# Shaping a nanobody against RecX

A phenylalanine sits in a loop of Brochothrix RecX, its ring next to a helix bearing leucine, valine and alanine side chains. This patch is the site addressed here by a nanobody, a single antibody domain whose binding loops are called CDR1, CDR2 and CDR3. All structures and changes in binding come from computation, with none measured.

Target sequence: MKKITKIEVQKKNEERFNIYINDEFSCGVDMAVLTKLGLRKGMEVDDDLLAEMTDEETHRKAINRALVYLAVRMRSEKEIIADLQKKEYEEDAIDAALVYLRSNKFVDDNAFAKMFCRTMVNTTLKGPQLIIRELRQKGIAENDIEEALTYFTDELHDEHLYKVLHKVARTQHNVSQVKLKQKLQTTVMVKGYYGNKDVLESVLQEFVSDEEEADALKLQYEKFERKFSKYKGYEQKSKIIKGLMQKGFKYEAIQNMLADLDEEY

Starting nanobody: QVQLQESGGGLVQAGGSLRLSCAASAALDDFPLVGWYRQAPGKERAAAAAALRGGITVAADSVKGRFTISRDNAKNTVYLQMNSLKPEDTAVYYCAARPDMLEELGYWGQGTQVTVSS

Modelled complex:
């Protein structure tokens, strides 16, 4: 026959209470637990009530942990579940936290996906395929992903793709037109874009010319000439031509350059 | 457009107390979260304490029991009472308000320096 004999507010936290059962300290509980269970002096306490007090206090601790986690940034439901699991909360406490967070509109995966996508589009040059992959990793349902990606219009896609390709092309020095195009095509895939031939060709037109190609060929020739300096005659020439063709230069352009160099006396 | 202005920072000896204030240009009841964040030299900005709608307050484990966040709705001001200060509490403290819990960006103050000497 156990009874609550005292309920005392904690000195350092007015939202927490010490519960005394038969004049002995039993546990501390949050005010929300006190209120939900209707705990009061003189109330009889059996094993079922003790278990319920413990369960509700654990649920409240999980809720508080999730709120601190959310104070740092917005989270998906999967991220909240993973954080609470890492902190070793049991499934029923995690479920209680999610019910609380949803009912108070502290979490919403549909809204999360929309804001995540908008943020990535506005602050990065990630293509839509990378954004989709990240949303999947965060546990967002495919319908919510599809809806969020409507923000990433074809116009934005092509604008951002141009910026990415232009930035990469600007760093490519002394390469053949073929290798530059290959690098840009790889960049489309790596950065998660669907591609657009018109955007690709627009960037290529800004960075390639016959003059630029010839300058790149001559510079690469000088590098291969040094690399193969231990070979002589046809053997050196053959190795140089093979190397230049592997760099994407046309055989005819190589032969014309070599003919011009022989006349440079 | 919400403006936040911090005050109350300064130099204090270890074991001492400071009270930071954050005055807002708009009613604090409209914000689901108003909080204090700090950035120590060479470290990332981290949450210290936050007040959420519904009277809910939370504090990071590193300051729990020492820092208390409170509101004065009549003055449109959020306070951070910092007790039992330690040298590791030295940081720039920022007040921030989040207009929606589902947004990554919110309104930020300019920051106030807190320095705790040993």
């Amino acid at each position: 026959m156990k009874k609550i004999t005292k309920i005392e507010v904690q000195k350092k936290n007015e939202e927490r209470f010490n519960i005394y059962i038969n004049d002995e300290f039993s546990c501390g509980v949050d005010m929300a637990v006190l209120t939900k269970l209707g705990l009061r002096k003189g109330m009889e306490v059996d094993d079922d009530l003790l278990a319920e007090m413990t369960d509700e206090e654990t649920h409240r601790k999980a809720i508080n942990r999730a709120l601190v986690y959310l104070a740092v940034r917005m989270r998906s439901e999967k991220e909240i579940i993973a954080d609470l699991q890492k902190k070793e909360y049991e499934e029923d406490a995690i479920d209680a936290a999610l019910v609380y967070l949803r009912s108070n509109k502290f979490v919403d995966d549909n809204a999360f996906a929309k804001m995540f996508c908008r943020t990535m589009v506005n602050t990065t040059l990630k293509g839509p395929q990378l954004i989709i992959r990240e949303l999947r990793q965060k546990g967002i349902a495919e319908n919510d992903i599809e809806e969020a990606l409507t923000y990433f219009t074809d116009e934005l896609h092509d604008e951002h793709l141009y910026k990415v390709l232009h930035k990469v092309a600007r760093t490519q020095h002394n390469v053949s037109q073929v290798k530059l195009k290959q690098k840009l095509q790889t960049t489309v895939m790596v950065k998660g874009y669907y591609g657009n031939k018109d955007v690709l060709e627009s960037v290529l037109q800004e960075f390639v010319s016959d003059e630029e190609e010839a300058d790149a060929l001559k510079l690469q020739y000088e590098k291969f000439e040094r690399k193969f300096s231990k070979y002589k005659g046809y053997e050196q020439k053959s190795k140089i031509i093979k190397g230049l063709m592997q760099k994407g230069f046309k055989y005819e352009a190589i032969q014309n350059m070599l003919a011009d160099l022989d006349e440079e006396y | 457009q919400v403006q936040l202005q911090e005050s109350g920072g300064g130099l204090v000896q270890a074991g001492g107390s400071l009270r930071l204030s954050c005055a807002a240009s708009a009613a604090l009841d409209d914000f689901p979260l108003v909080g204090w964040y700090r950035q120590a030299p060479g470290k990332e900005r981290a949450a210290a304490a936050a007040a959420l709608r519904g009277g809910i307050t939370v504090a990071a484990d590193s300051v729990k029991g020492r820092f208390t966040i409170s509101r004065d709705n009549a003055k449109n001001t959020v306070y951070l009472q910092m007790n039992s200060l330690k040298p590791e509490d030295t940081a720039v403290y920022y007040c921030a308000a989040r207009p929606d819990m589902l947004e990554e960006l919110g309104y930020w103050g300019q920051g106030t320096q807190v320095t705790v000497s040993s």

Numbering runs sequentially along each chain, without an antibody numbering scheme. Mutations are always in the nanobody, and each round is compared with the working design, the best so far.

At the start, the nanobody's Leu52, Arg53 and Met101 lie against that ring, target Phe106. Its Leu33 and Val58 touch the helix, while Tyr37 and Arg98 hydrogen-bond to the backbone near the helix's end.

## Round 1

Swap in leucine 52 to arginine and the binder ends up much weaker, by prediction. This CDR2 leucine rests on target Phe106, whereas the variant cannot be placed reliably on the target. A charged group probably suits this greasy spot poorly, and the mutation is dropped.

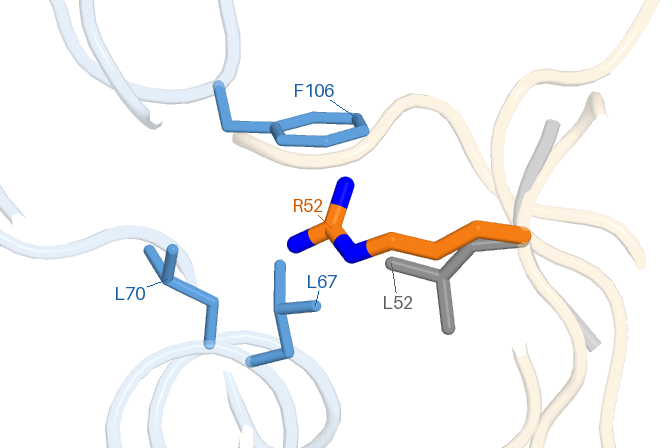
Leucine 52 to arginine, laid onto the earlier pose near target Leu67, Leu70 and Phe106, with the old side chain gray, the new one orange and target residues blue. Dashes in these pictures mark polar contacts in a single prediction; only those that persist from model to model count as bonds in the text.

## Round 2

The variant with leucine 33 to phenylalanine and methionine 101 to arginine is predicted to bind worse. In the working design, Leu33 of CDR1 touches target Ala71, and Met101 of CDR3 touches target Phe106. The variant has no dependable pose. Extra bulk or the new charge could be responsible, and neither mutation is kept.

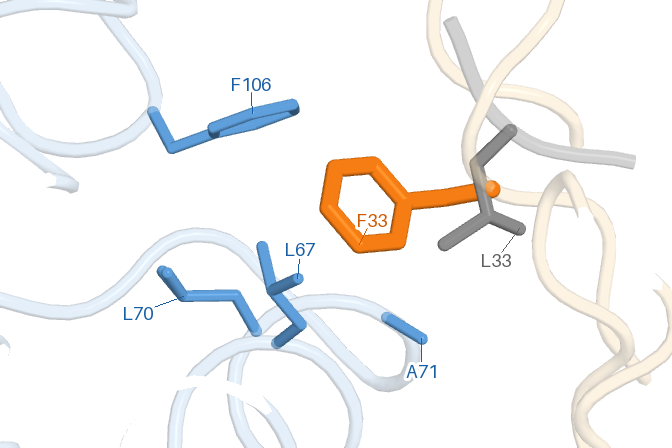
Leucine 33 to phenylalanine, with target Leu67, Leu70, Ala71 and Phe106.

## Round 3

In simulations, combining arginine 98 to leucine, leucine 102 to aspartate and glutamate 104 to histidine makes binding far less favorable. All lie in CDR3. Arg98 hydrogen-bonds to the backbone of target Leu70, Ala71 and Val72, which leucine's side chain cannot do. Aspartate brings charge where Leu102 meets the nonpolar target Val107 and Ala111, and Glu104 had rested against target Met74. With no trustworthy pose to apportion blame, the whole set is discarded.

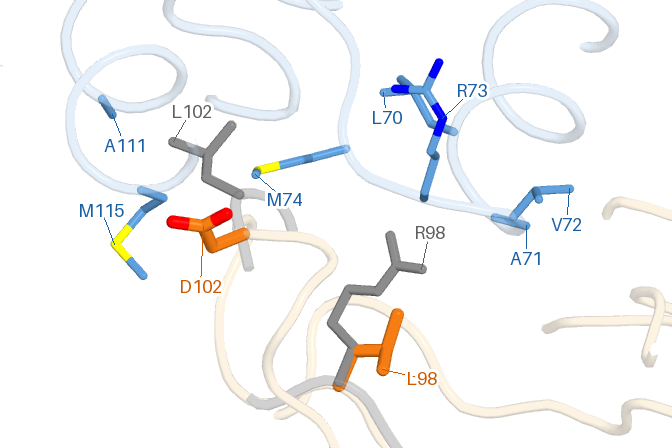
Leucine 102 to aspartate and arginine 98 to leucine, overlaid on the earlier pose by target Leu70 through Met74, Ala111 and Met115.

## Round 4

Together, leucine 33 to phenylalanine, alanine 50 to valine and leucine 52 to glutamine are predicted to be very harmful. Leu33 contacts target Ala71 and Ala50, in CDR2, grazes it, so enlarging both may crowd that spot. Glutamine also makes the partner of target Phe106 polar. No convincing complex emerges to test these ideas, and the starting design stays.

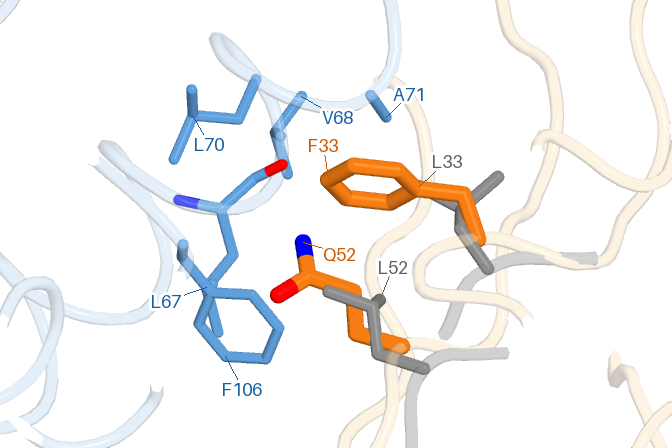
Leucine 33 to phenylalanine and leucine 52 to glutamine, superimposed on the earlier pose near target Leu67, Ala71 and Phe106.

## Round 5

Swapping in threonine 57 to lysine, glutamate 103 to serine and glutamate 104 to asparagine is expected to leave the binder stronger. Asn104 keeps the contact with target Met74 and adds a hydrogen bond to its backbone, a job well suited to a neutral amide. Lys57 in CDR2 reaches target Glu15, where threonine made no lasting contact. Ser103, like the glutamate before it, only brushes target Met74 and Met115, and the nanobody's Arg53 leaves target Phe106.

The new bond, the lysine or the removal of negative charge could each explain the gain. All three mutations enter the working design.

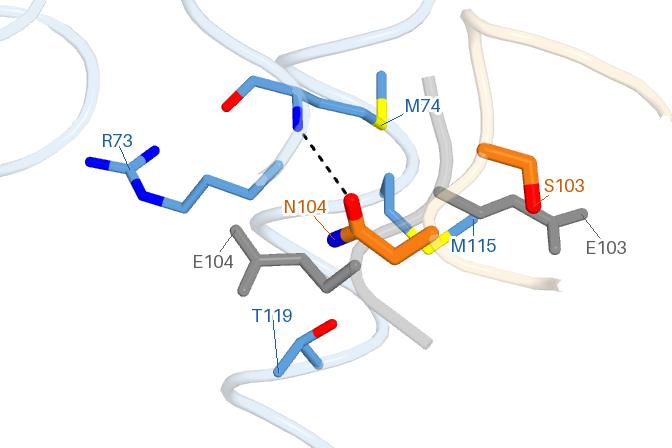
Glutamate 104 to asparagine and glutamate 103 to serine, with target Arg73, Met74, Met115 and Thr119.

## Round 6

Swap in proline 32 to glutamine and the modelled binder ends up stronger. Proline in CDR1 hardly reaches target Phe106, while the longer glutamine lies against it. That contact may help, as may freeing the loop from proline's rigid ring. Lys57 loses touch with target Glu15, suggesting that this pairing is dispensable. Gln32 is carried forward.

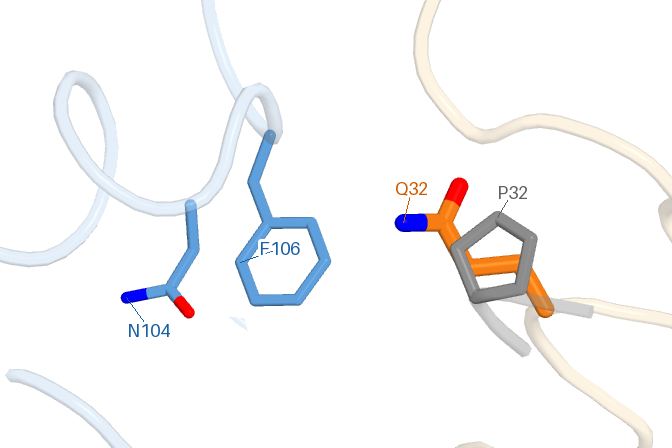
Proline 32 to glutamine, beside target Asn104 and Phe106.

## Round 7

The variant with leucine 33 to glutamate, alanine 59 to valine and asparagine 104 to glycine is expected to bind much worse. Glutamate puts a charge at the nonpolar contact with target Ala71, and glycine removes the side chain that met target Met74. Ala59 in CDR2 had only skimmed target Val68. The variant's pose is too uncertain to separate these effects, and none of the mutations is retained.

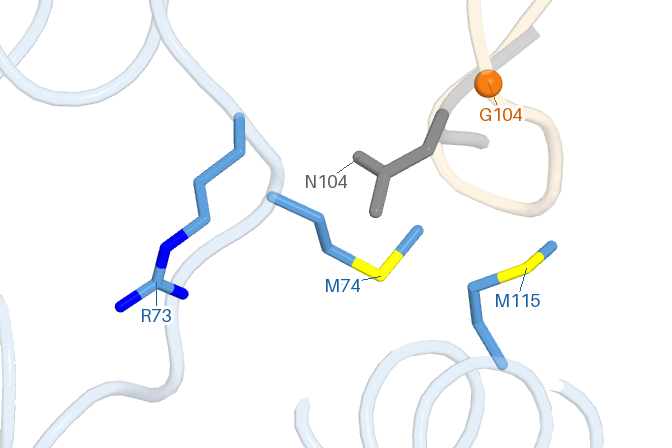
Asparagine 104 to glycine, near target Arg73, Met74 and Met115.

## Round 8

In simulations, the variant carrying leucine 33 to phenylalanine, glycine 55 to asparagine and serine 103 to lysine binds far less favorably than the working design. Locally, little changes: Phe33 still meets target Ala71, while Asn55 in CDR2 and Lys103 remain marginal to target Glu15 and Met74, respectively.

Elsewhere, the nanobody's Gln32 leaves target Phe106, Val58 leaves target Asn64, and Arg98 loses its bond to target Ala71. Its Tyr37 gains target Val72, and Arg53 and Ile56 gain target Phe106. The larger ring may shift the binder, but these contacts do not settle the cause. The set is rejected.

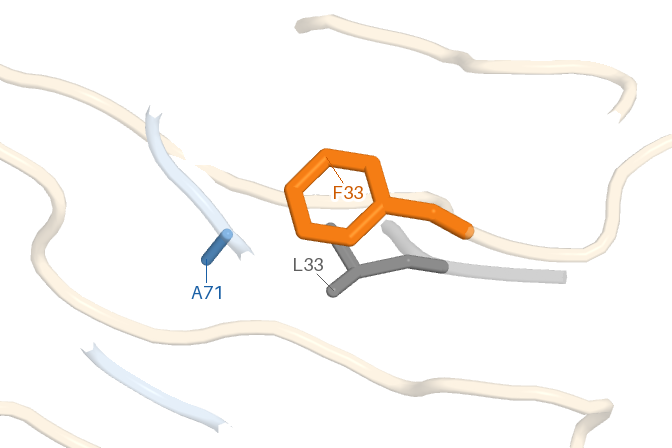
Leucine 33 to phenylalanine, against target Ala71.

## Round 9

On its own, arginine 98 to leucine is predicted to be very harmful to binding. In the working design, Arg98 hydrogen-bonds to the backbone of target Leu70 and Ala71 and lies along target Arg73. With leucine, no reliable pose remains. Carbonyls at the end of a helix lack their usual hydrogen-bond partners, and arginine probably supplies them. This mutation alone might also account for round 3. Arg98 stays.

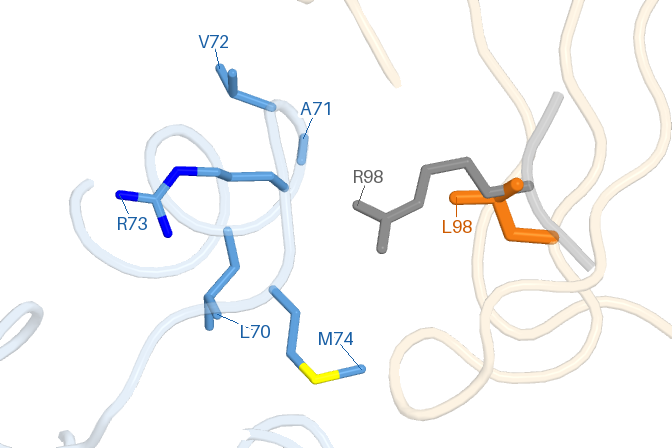
Arginine 98 to leucine, with target Leu70 through Met74.

## Round 10

Swapping in glycine 55 to aspartate and leucine 102 to isoleucine is expected to leave the binder much weaker. Asp55 loses glycine's faint contact with target Glu15, perhaps because like charges repel. Ile102 keeps target Val107 and Asp108 but trades target Lys105 and Phe106 for Ala111. The nanobody's Ile56 gains target Phe106, while its Asn104 loses the bond to target Met74. Isoleucine branches closer to the backbone and may reshape CDR3, though either mutation could be at fault. Both are dropped.

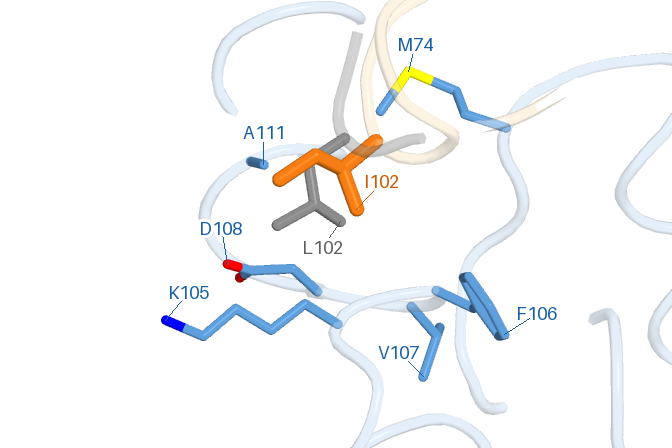
Leucine 102 to isoleucine, among target Met74, Lys105 through Asp108, and Ala111.

## Round 11

Swap in leucine 52 to tyrosine and glycine 106 to phenylalanine, and the binder ends up stronger in the prediction. Tyr52 keeps leucine's contacts with target Leu67 and Phe106 and adds a hydrogen bond to the Leu67 backbone. The nanobody's own new Phe106, in CDR3, covers target Val72, where glycine had no steady contact. Its Asn104 gains target Arg73, while Arg98 gives up the bond to target Ala71. Either ring could help by burying nonpolar surface, and both join the working design.

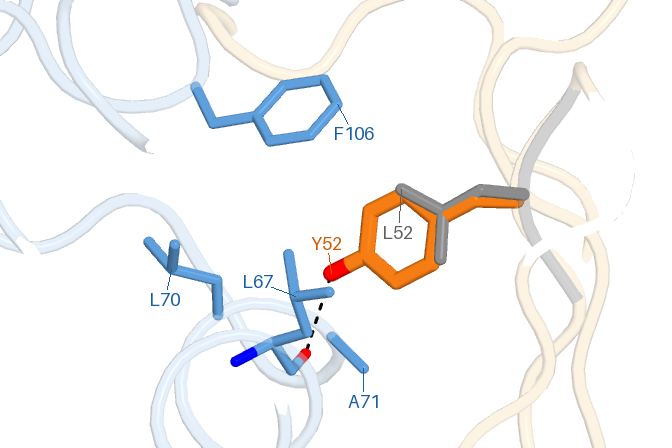
Leucine 52 to tyrosine, with target Leu67, Leu70, Ala71 and Phe106.

## Round 12

The variant with arginine 98 to glutamate and leucine 102 to tryptophan is predicted to bind much worse. Glutamate cannot replace arginine as a hydrogen-bond donor to target Leu70, and it may repel target Arg73. Tryptophan may be too large for leucine's place against target Lys105, Val107 and Asp108. No credible pose is found, and the pair is discarded.

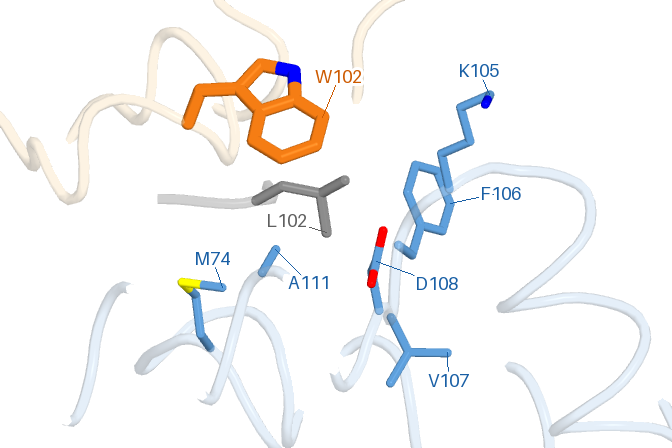
Leucine 102 to tryptophan, placed on the earlier pose by target Lys105 through Asp108 and Ala111.

## Round 13

In simulations, tyrosine 52 to asparagine, alanine 59 to proline and arginine 98 to methionine together make binding far less favorable. Asparagine removes the ring lying against target Leu67 and Phe106, proline constrains the backbone near target Val68, and methionine cannot donate arginine's bond to target Leu70. The variant lacks a dependable pose, so the causes remain entangled. The working design is unchanged.

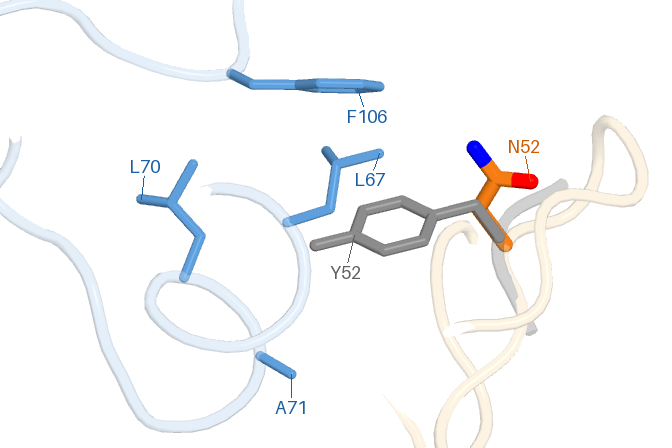
Tyrosine 52 to asparagine, overlaid on the earlier pose near target Leu67, Leu70, Ala71 and Phe106.

## Round 14

For binding, tyrosine 52 to arginine is predicted to be harmful. Arg52 still touches target Phe106 and hydrogen-bonds to target Tyr100, but it loses both the bond and the packing with target Leu67. The nanobody's Gln32 also leaves target Phe106. The new polar contact apparently cannot make up for a poorer nonpolar fit, consistent with round 1. Tyr52 stays.

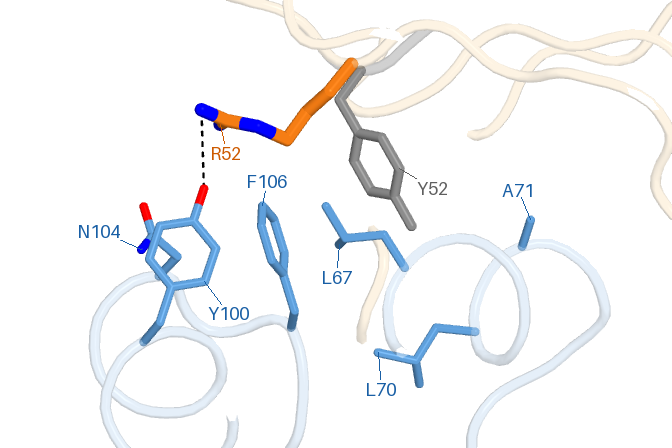
Tyrosine 52 to arginine, with target Leu67, Tyr100 and Phe106.

## Round 15

Swapping in tyrosine 52 to phenylalanine is expected to leave the binder about equally good. Phe52 still lies against target Leu67 and Phe106 but has no hydroxyl to bond with the Leu67 backbone. Gln32 again loses target Phe106. Neither lost interaction seems essential, which points to the ring's packing as the useful feature of tyrosine. With no gain, Tyr52 is retained.

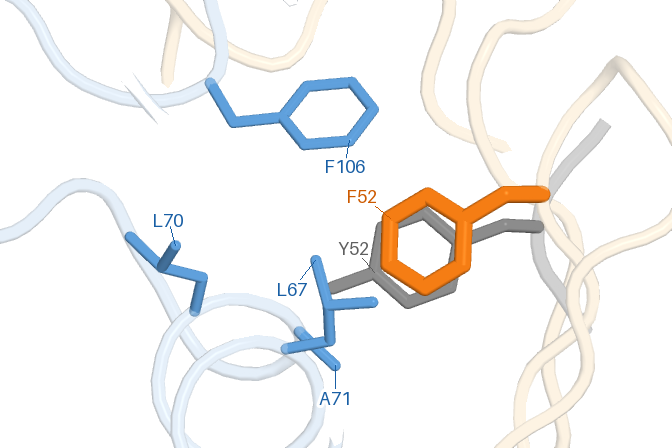
Tyrosine 52 to phenylalanine, with target Leu67, Leu70, Ala71 and Phe106.

## What the target wants

The best design overall comes from round 11 and carries Gln32, Tyr52, Lys57, Ser103, Asn104 and Phe106. It is predicted to bind far better than the start, with moderate confidence in its modelled interface.

Final nanobody: QVQLQESGGGLVQAGGSLRLSCAASAALDDFQLVGWYRQAPGKERAAAAAAYRGGIKVAADSVKGRFTISRDNAKNTVYLQMNSLKPEDTAVYYCAARPDMLSNLFYWGQGTQVTVSS

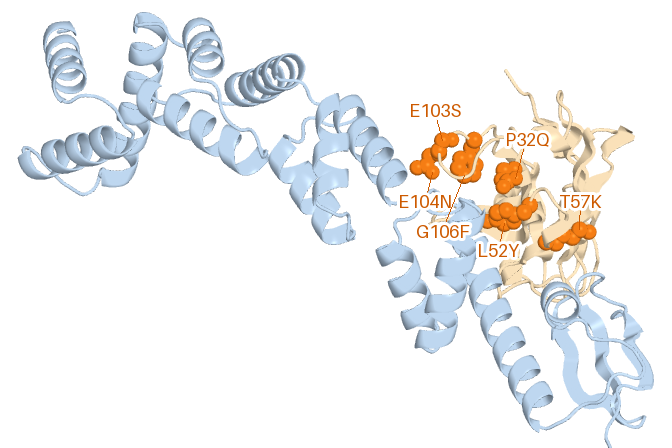
The whole final complex, with the target pale blue, the nanobody pale orange and side chains that differ from the start as orange spheres.

The predictions favor close coverage of target Phe106 and the neighboring helix. Nanobody position 52 suits a hydrophobic side chain, with tyrosine and phenylalanine about equal. Met101 and Gln32 also meet the target's ring, and glutamine is preferred over proline at 32. Leu33 and Val58 cover the helix, and Leu102 fits along target Lys105, Val107 and Asp108.

At the helix's end, the predictions favor hydrogen bonds to the target backbone: Arg98 to Leu70, framework Tyr37 to Ala71, and Asn104 to Met74. Arg98 has the clearest support, while Tyr37 is never varied. Asn104 and the nanobody's Phe106, over target Val72, look useful, although each arrives with other mutations.

The clearest things to avoid are arginine at 52 and the loss of arginine at 98. Small polar residues at 52, bulk or charge at 33, and replacements for Leu102 also accompany weaker predicted binding, but only in combinations, so those warnings are less certain.